Scientist: The target is DinI-like protein Z3305/ECs2939 from prophage CP-933V of Escherichia coli O157:H7: MRVEICIAKEKITKMPNGAVDALKEELTRRISKRYDDVEVIVKATSNDGLSVTRTADKDSAKTFVQETLKDTWESADEWFVR

The starting antibody Fv, numbered sequentially along each chain, is: VH: QVQLQESGPGLVKPSETLSLTCTVSGFSVSLYAIHWVRQAPGKGLEWLGVIRGSMFTDYNTPFTSRLTISVDTSKNQFSLKLSSVTAADTAVYYCARRGSGYDYHWGQGTLVTVSS VL: EIVLTQSPDFQSVTPKEKVTITCRASQSVGNSLHWYQQKPDQSPKLLIKHASTLASGIPSRFSGSGSGTDFTLTINSLEAEDAATYYCQQYDNLPWTFGQGTKLEIK

Computed backbone of the complex, before any changes:
């Protein structure tokens, strides 16, 4: 399963050093609890976006990834070094 | 230290747009979720909406047509706009962020009065 | 939306007594319930998180119990400074919802 997270350039440049890598690692960890062979990619783009590919369970996987991403950003103090 | 400070106009005329900011420090606006909650004088607490990772917004159903929650990453600020206000929108407005272990950090609140 | 109903709406109590406040949810919220204390002109202060965990800096006379739909906040020896309004809040689903509040006064 491949997860692409597109973050608008103006937002990603304001993220602390190491935050993009920490987000990628945490999402990989959470999604891997339910799916195998998870690859998470974070890109700087003009607009925000989310895509999930390389899975037969496309609709359920996308819903799970969206909710996981929302929960991850709700709980950043749990996974990002202060 | 994690800090949140609401600021707003204090007084807004009926039918106009209420605009508030939540200025934050000690964390990046791009990594966290900010919730907005209000409390009318002598009343209970009412959740308005959330923005997560400067990306996903969810609004409470009664407000979906009037409420906009946004972020300005250059100013480290979250913003709330509520259009077409009435006296019923008079309240103290709070922003809040989740901390570790299910803690929440609340701002001090800002009173907005809707009056002619 | 999940409705939270507190009981009682208000209570006048004597210092050193035990106070019990209940919160009932219209559907299960698991353990996703907080208790807040609010004094006049102040923001809500978290007392009990996740149904039963004491928040940092909160005196041990406060405790929370319950899960699912029925929750209880207990103050085991009321002090004068505990005069306030108390709210339960669920965060299991959006929208967040709050109980109507319980006002405690000192006799």
């Amino acid at each position: 399963m491949r997860v692409e997270i597109c973050i608008a350039k103006e937002k990603i440049t304001k993220m602390p050093n190491g935050a993009v890598d920490a987000l990628k690692e945490e999402l990989t960890r959470r999604i891997s609890k339910r799916y195998d062979d998870v690859e998470v990619i974070v890109k700087a783009t003009s607009n925000d976006g989310l895509s999930v590919t390389r899975t037969a369970d496309k609709d359920s996987a996308k819903t799970f990834v969206q909710e996981t991403l929302k929960d991850t950003w709700e709980s950043a103090d749990e996974w990002f070094v202060r | 230290q994690v800090q949140l400070q609401e600021s707003g106009p204090g007084l807004v005329k009926p039918s106009e747009t209420l605009s508030l900011t939540c200025t934050v420090s000690g964390f990046s606006v791009s990594l966290y979720a900010i919730h907005w909650v209000r409390q009318a004088p002598g009343k209970g607490l009412e959740w308005l909406g959330v923005i997560r990772g400067s990306m996903f917004t969810d609004y409470n159903t009664p407000f979906t047509s009037r409420l906009t929650i946004s972020v300005d990453t250059s100013k480290n600020q979250f913003s709330l706009k509520l259009s077409s206000v009435t006296a019923a929108d008079t309240a103290v407005y709070y922003c809040a962020r989740r901390g570790s272990g299910y803690d929440y950090h609340w701002g001090q609140g800002t009173l907005v009065t809707v009056s002619s | 939306e999940i409705v939270l109903t507190q009981s009682p709406d208000f209570q006048s109590v004597t210092p050193k007594e035990k106070v019990t406040i209940t919160c009932r949810a219209s559907q299960s919220v698991g353990n996703s319930l907080h208790w807040y204390q609010q004094k006049p002109d102040q923001s809500p202060k978290l007392l009990i998180k996740h149904a039963s965990t004491l928040a940092s800096g909160i005196p041990s006379r406060f405790s929370g119990s319950g899960s699912g739909t029925d929750f209880t906040l207990t103050i085991n020896s009321l002090e004068a400074e505990d005069a306030a309004t108390y709210y339960c809040q669920q965060y299991d689903n959006l929208p967040w919802t709050f109980g109507q509040g319980t006002k405690l006064e000192i006799k």

Colleague: All structures and binding effects here are computed estimates, untested by experiment.

Scientist: Evaluate tyrosine in place of VH Ala33 with glutamine in place of VH Ser54: better, worse or equivalent?

Colleague: A far worse binder, by prediction. Originally, VH Ala33 hydrogen-bonds backbone to backbone with target Trp73 and rests against Glu74, while VH Ser54 contacts target Lys11. The mutant cannot be placed reliably, so its contacts are unknown.

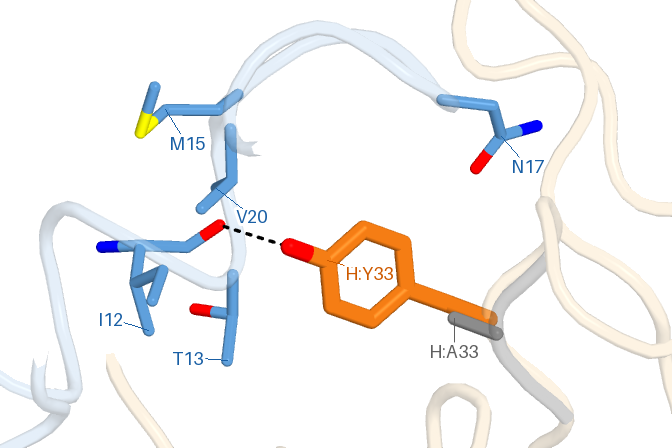
Tyrosine in place of VH Ala33 near target Ile12, Met15 and Val20, old binder overlaid on the new pose (old side chain gray, new orange, target blue). Here and below, any dashes link polar atoms that lie close in one sampled model; the text follows the consensus of the predictions, so the two can differ.

Scientist: With methionine in place of VH Leu31 and tryptophan in place of VH Ala33, would binding remain the same?

Colleague: No, predicted binding falls steeply, so the start remains the incumbent. VH Leu31 normally nestles against target Pro16, Ala19 and Phe80. No dependable arrangement emerges for the mutant; perhaps a large ring cannot fit where the backbones meet.

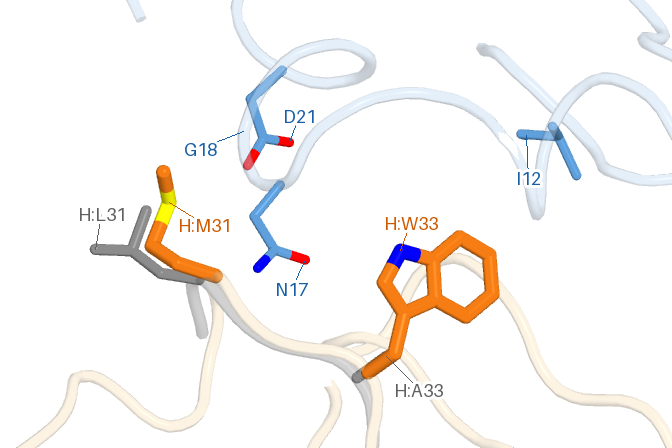
Methionine and tryptophan at VH 31 and 33 near target Ile12, Asn17 and Asp21, old binder overlaid on the new pose.

Scientist: Which binds more tightly, the incumbent or a mutant with tyrosine in place of VH Ala33 and asparagine in place of VH Arg97?

Colleague: The incumbent, by a wide predicted margin. Neutral asparagine cannot reproduce the salt bridge from VH Arg97 to target Asp77, and placement is again uncertain. These mutants all enlarge VH Ala33, which suggests crowding, though none isolates that mutation.

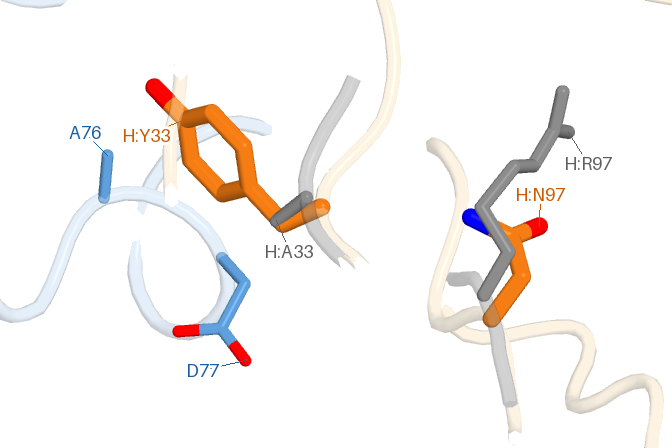
Tyrosine and asparagine at VH 33 and 97 near target Ala76 and Asp77, old binder overlaid on the new pose.

Scientist: Does phenylalanine in place of VH Leu31, with tyrosine in place of VH Arg52, push affinity up or down?

Colleague: Far up, in the prediction, making this the incumbent. VH Phe31 leaves target Pro16 but reaches Met15, Ala76 and Trp79. VH Tyr52 still lies against target Lys70, giving up arginine's salt bridge to target Glu74 but removing a positive charge beside that lysine. Fuller hydrophobic packing, reduced repulsion or both could be responsible.

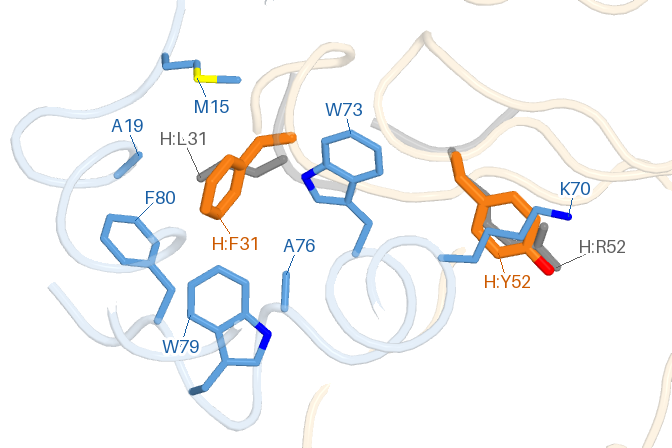
Phenylalanine and tyrosine at VH 31 and 52, with target Met15, Lys70, Trp79 and Phe80.

Scientist: Predict how affinity shifts with asparagine in place of VH Ser30 and leucine in place of VH Phe31.

Colleague: Slightly upward, as modelled, and both mutations carry forward. VH Asn30 keeps serine's contact with target Lys11 and adds hydrogen bonds to that residue's backbone and to target Trp73. Leucine loses target Met15 and Ala76 but retains Ala19, Trp79 and Phe80. The earlier gain apparently does not require phenylalanine.

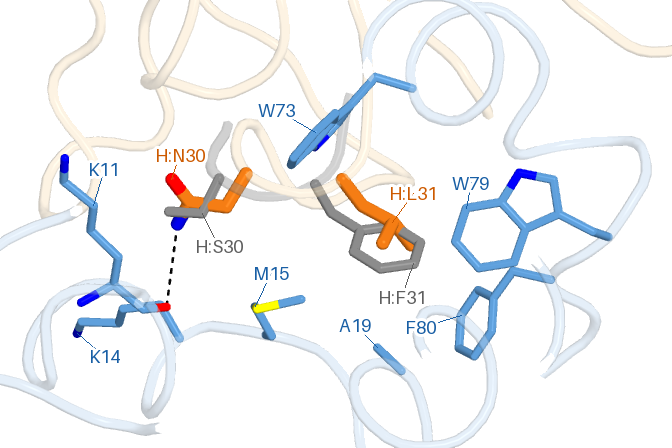
Asparagine and leucine at VH 30 and 31, with target Lys11, Ala19, Trp73 and Phe80.

Scientist: Evaluate aspartate in place of VH Gly101 with serine in place of VL Asn31.

Colleague: Predicted binding is about equivalent, so the incumbent stays. VH 101 hydrogen-bonds to target Glu78 through its backbone, which either residue can supply. VL 31 has no lasting target contact in either form.

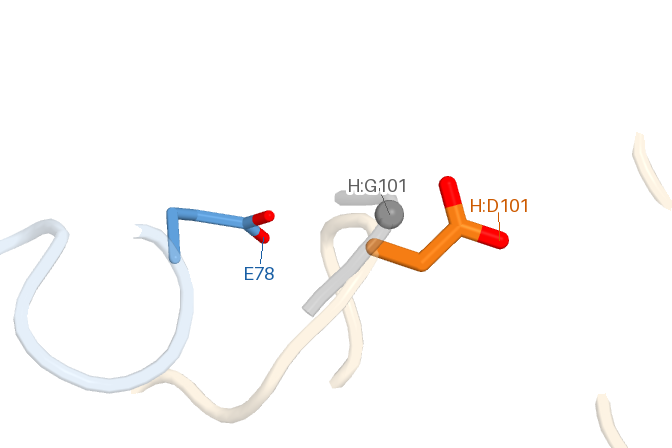
Aspartate in place of VH Gly101, with target Glu78.

Scientist: If isoleucine in place of VH Leu31 and methionine in place of VH Tyr32 were the only differences, would binding hold steady?

Colleague: No, it is expected to decrease. Isoleucine trades target Ala19 and Trp79 for Pro16. VH Tyr32 lies against target Ala76 and hydrogen-bonds to Asp77, whereas methionine, lacking the ring and hydroxyl, only grazes target Trp73 and Ala76. Either mutation could be costly.

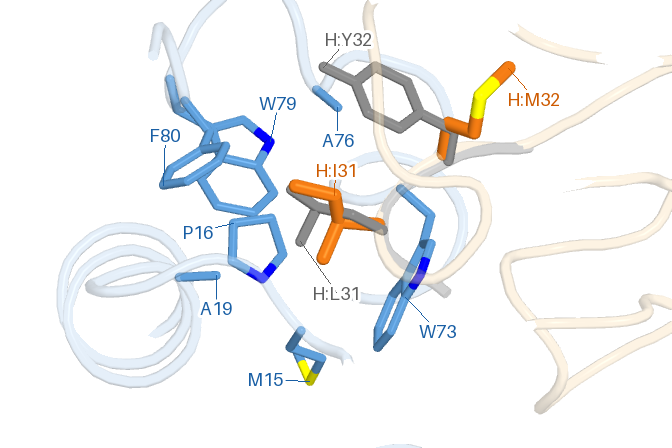
Isoleucine and methionine at VH 31 and 32, with target Pro16, Trp73, Ala76 and Phe80.

Scientist: Compare the incumbent with a mutant carrying phenylalanine in place of VH Leu31 and tyrosine in place of VH Ser100. Which binds more tightly?

Colleague: Neither; their predicted binding is similar. Phenylalanine covers more of the hydrophobic patch, and tyrosine leans on target Asp77 and Glu78, which serine hardly reaches. However, VH Asn30 loses its hydrogen bonds to target Lys11 and Trp73, possibly offsetting those gains.

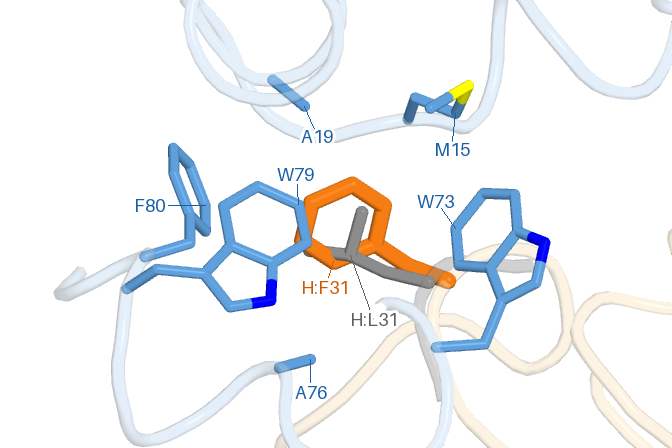
Phenylalanine in place of VH Leu31, with target Met15, Trp73, Trp79 and Phe80.

Scientist: In your view, does aspartate in place of VH Leu31, with glutamate in place of VH Asp58, raise or lower affinity?

Colleague: It lowers predicted affinity greatly. In the incumbent, VH Leu31 sits among hydrophobic residues and VH Asp58 forms a salt bridge with target Lys70. The mutant has no trustworthy geometry. Burying a charge at VH 31 is a plausible penalty, though the longer acid at VH 58 may contribute.

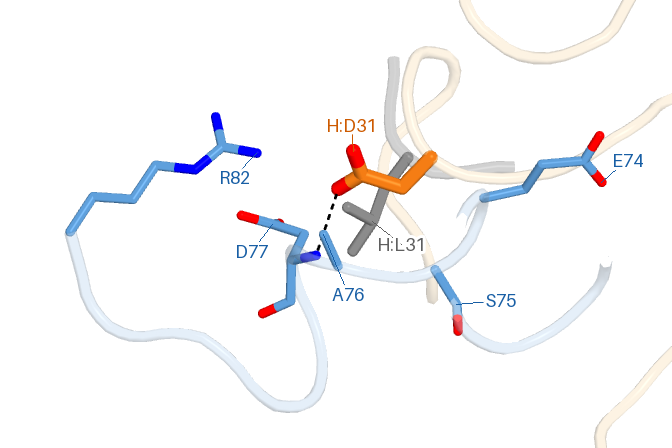
Aspartate in place of VH Leu31 near target Glu74, Asp77 and Arg82, old binder overlaid on the new pose.

Scientist: Predict the direction for valine in place of VH Phe56 and arginine in place of VH Ser100.

Colleague: Neither direction; computed affinity is about unchanged. VH Phe56 spans target Gln66, Leu69, Lys70 and Trp73, while the smaller valine merely brushes the last two. Arginine gains a salt bridge to target Glu78 and a hydrogen bond to the backbone of target Asp77. Loss and gain may cancel.

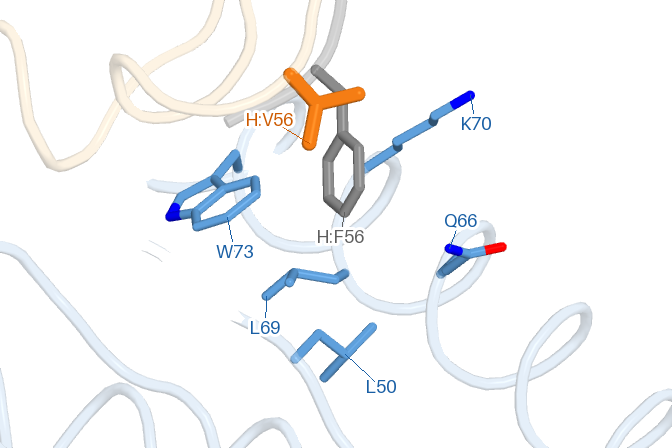
Valine in place of VH Phe56, with target Gln66, Leu69, Lys70 and Trp73.

Scientist: Evaluate phenylalanine in place of VH Tyr104 with tyrosine in place of VL Asp92.

Colleague: Roughly equivalent, by prediction. Removing the VH Tyr104 hydroxyl removes its hydrogen bond to target Glu74, though new contacts from VH Tyr52 and VH Ser100 may compensate. Neither residue at VL 92 engages the target steadily.

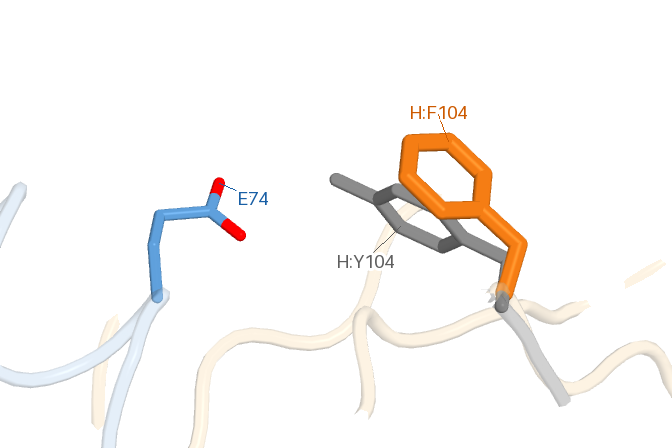
Phenylalanine in place of VH Tyr104, with target Glu74.

Scientist: With glutamine in place of VL Ala55 and tyrosine in place of VL Asp92, would binding remain the same?

Colleague: Yes, modelled binding is about the same. Neither position makes persistent target contact before or after, which probably explains it. The incumbent stands.

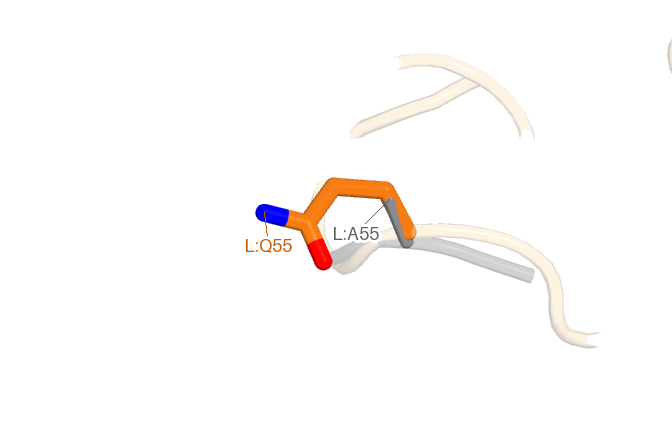
Glutamine in place of VL Ala55, with no target residue near enough to draw.

Scientist: Which binds more tightly, the incumbent or a mutant with asparagine in place of VH Arg98 and aspartate in place of VH Gly101?

Colleague: The incumbent is predicted to. Asparagine keeps arginine's contact with target Glu74 and adds hydrogen bonds to the target backbone, but VH Ala33 loses its bond to target Trp73. VH Asp101 also puts negative charge near target Glu78. Since that aspartate is tolerated in an earlier mutant, suspicion falls on replacing VH Arg98, or on the combination.

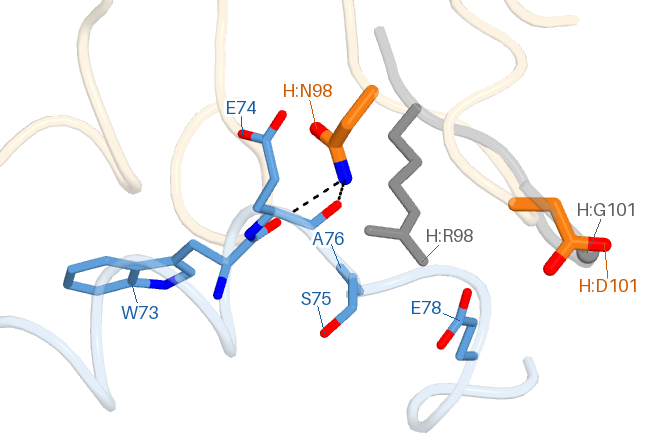
Asparagine and aspartate at VH 98 and 101, with target Trp73, Glu74 and Glu78.

Scientist: Does phenylalanine in place of VH Leu31, with histidine in place of VH Ser100, push affinity up or down?

Colleague: Neither, the prediction suggests. Phenylalanine again broadens the hydrophobic contact, and histidine hydrogen-bonds to target Glu78, which serine only skims. VH Asn30 again loses its hydrogen bonds, so the ring may gain packing at its neighbour's expense.

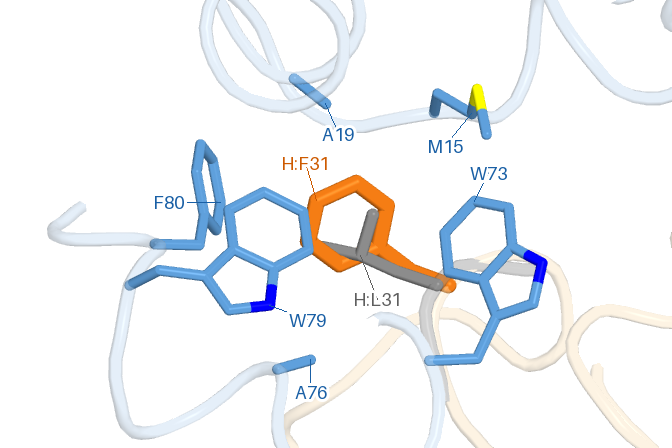
Phenylalanine in place of VH Leu31, with target Met15, Ala19, Ala76 and Trp79.

Scientist: Predict the shift with glycine in place of VH Ser54 and leucine in place of VH Phe56.

Colleague: Upward; predicted affinity rises, and this becomes the incumbent. Serine's hydrogen bonds to target Lys11 and Asp48 give way to a bond from glycine's backbone to that lysine. Leucine loses target Gln66 but keeps Leu69, Lys70 and Trp73, and VH Asn30 loses hydrogen bonds. These contacts don't explain the gain; glycine's flexibility might let the loop settle better.

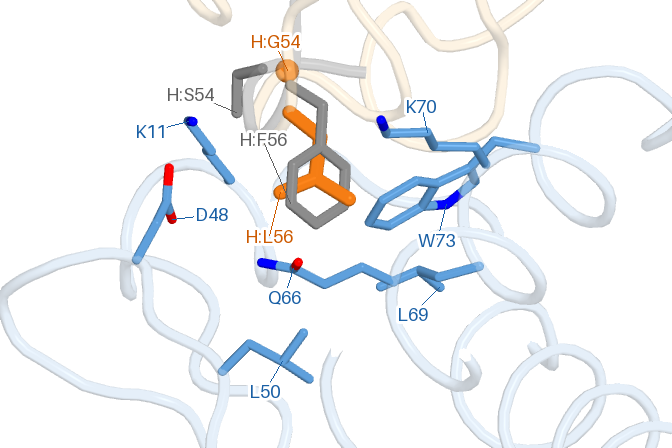
Glycine and leucine at VH 54 and 56, with target Lys11, Asp48, Leu69, Lys70 and Trp73.

Scientist: Evaluate asparagine in place of VH His35 with histidine in place of VH Tyr104.

Colleague: A worse binder, as predicted against the incumbent. Both original residues hydrogen-bond to target Glu74, whereas the shorter asparagine scarcely reaches it and VH His104 makes no stable contact. Losing the VH Tyr104 bond is tolerated earlier, so the cost may come from replacing VH His35 or losing both together.

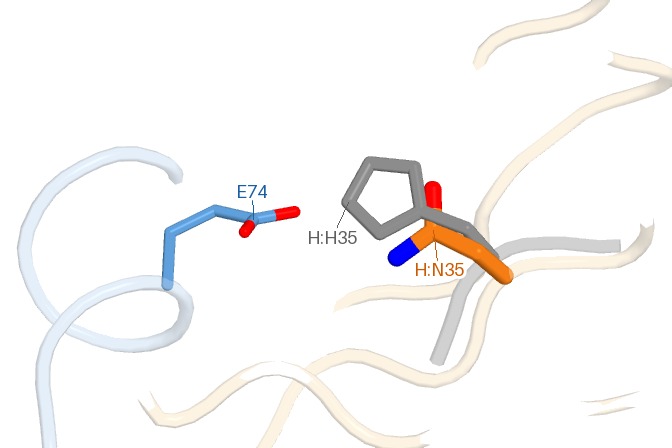
Asparagine in place of VH His35, with target Glu74.

Scientist: Which design is best overall?

Colleague: The one carrying VH Asn30, Tyr52, Gly54 and Leu56, predicted to bind far better than the start: VH: QVQLQESGPGLVKPSETLSLTCTVSGFSVNLYAIHWVRQAPGKGLEWLGVIYGGMLTDYNTPFTSRLTISVDTSKNQFSLKLSSVTAADTAVYYCARRGSGYDYHWGQGTLVTVSS VL: EIVLTQSPDFQSVTPKEKVTITCRASQSVGNSLHWYQQKPDQSPKLLIKHASTLASGIPSRFSGSGSGTDFTLTINSLEAEDAATYYCQQYDNLPWTFGQGTKLEIK

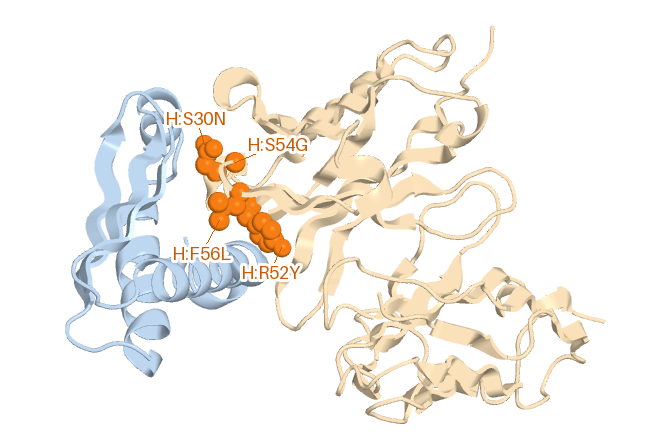
The final complex, target pale blue and binder pale orange, with side chains that differ from the start as orange spheres.

Scientist: What does this target want from a binder?

Colleague: The predictions favor an interface carried by VH, although paired mutations leave individual contributions uncertain. They favor leucine or phenylalanine at VH 31 for the hydrophobic patch around target Ala19 and Phe80, and small VH Ala33 against the backbone of target Trp73. Around target Lys70 and Trp73, they favor neutral VH Tyr52, hydrophobic VH Met55 and Leu56, and acidic VH Asp58, with VH Asn30 and Gly54 beside target Lys11.

For target Glu74 and Asp77, they favor keeping hydrogen-bond donors and positive charge: VH Tyr32, His35, Arg97 and Arg98. Extra contacts at VH 100 and the VL mutations tried bring no clear predicted benefit. The predictions argue against bulky rings at VH 33, an acid at VH 31, and stripping the target's acidic residues of their partners.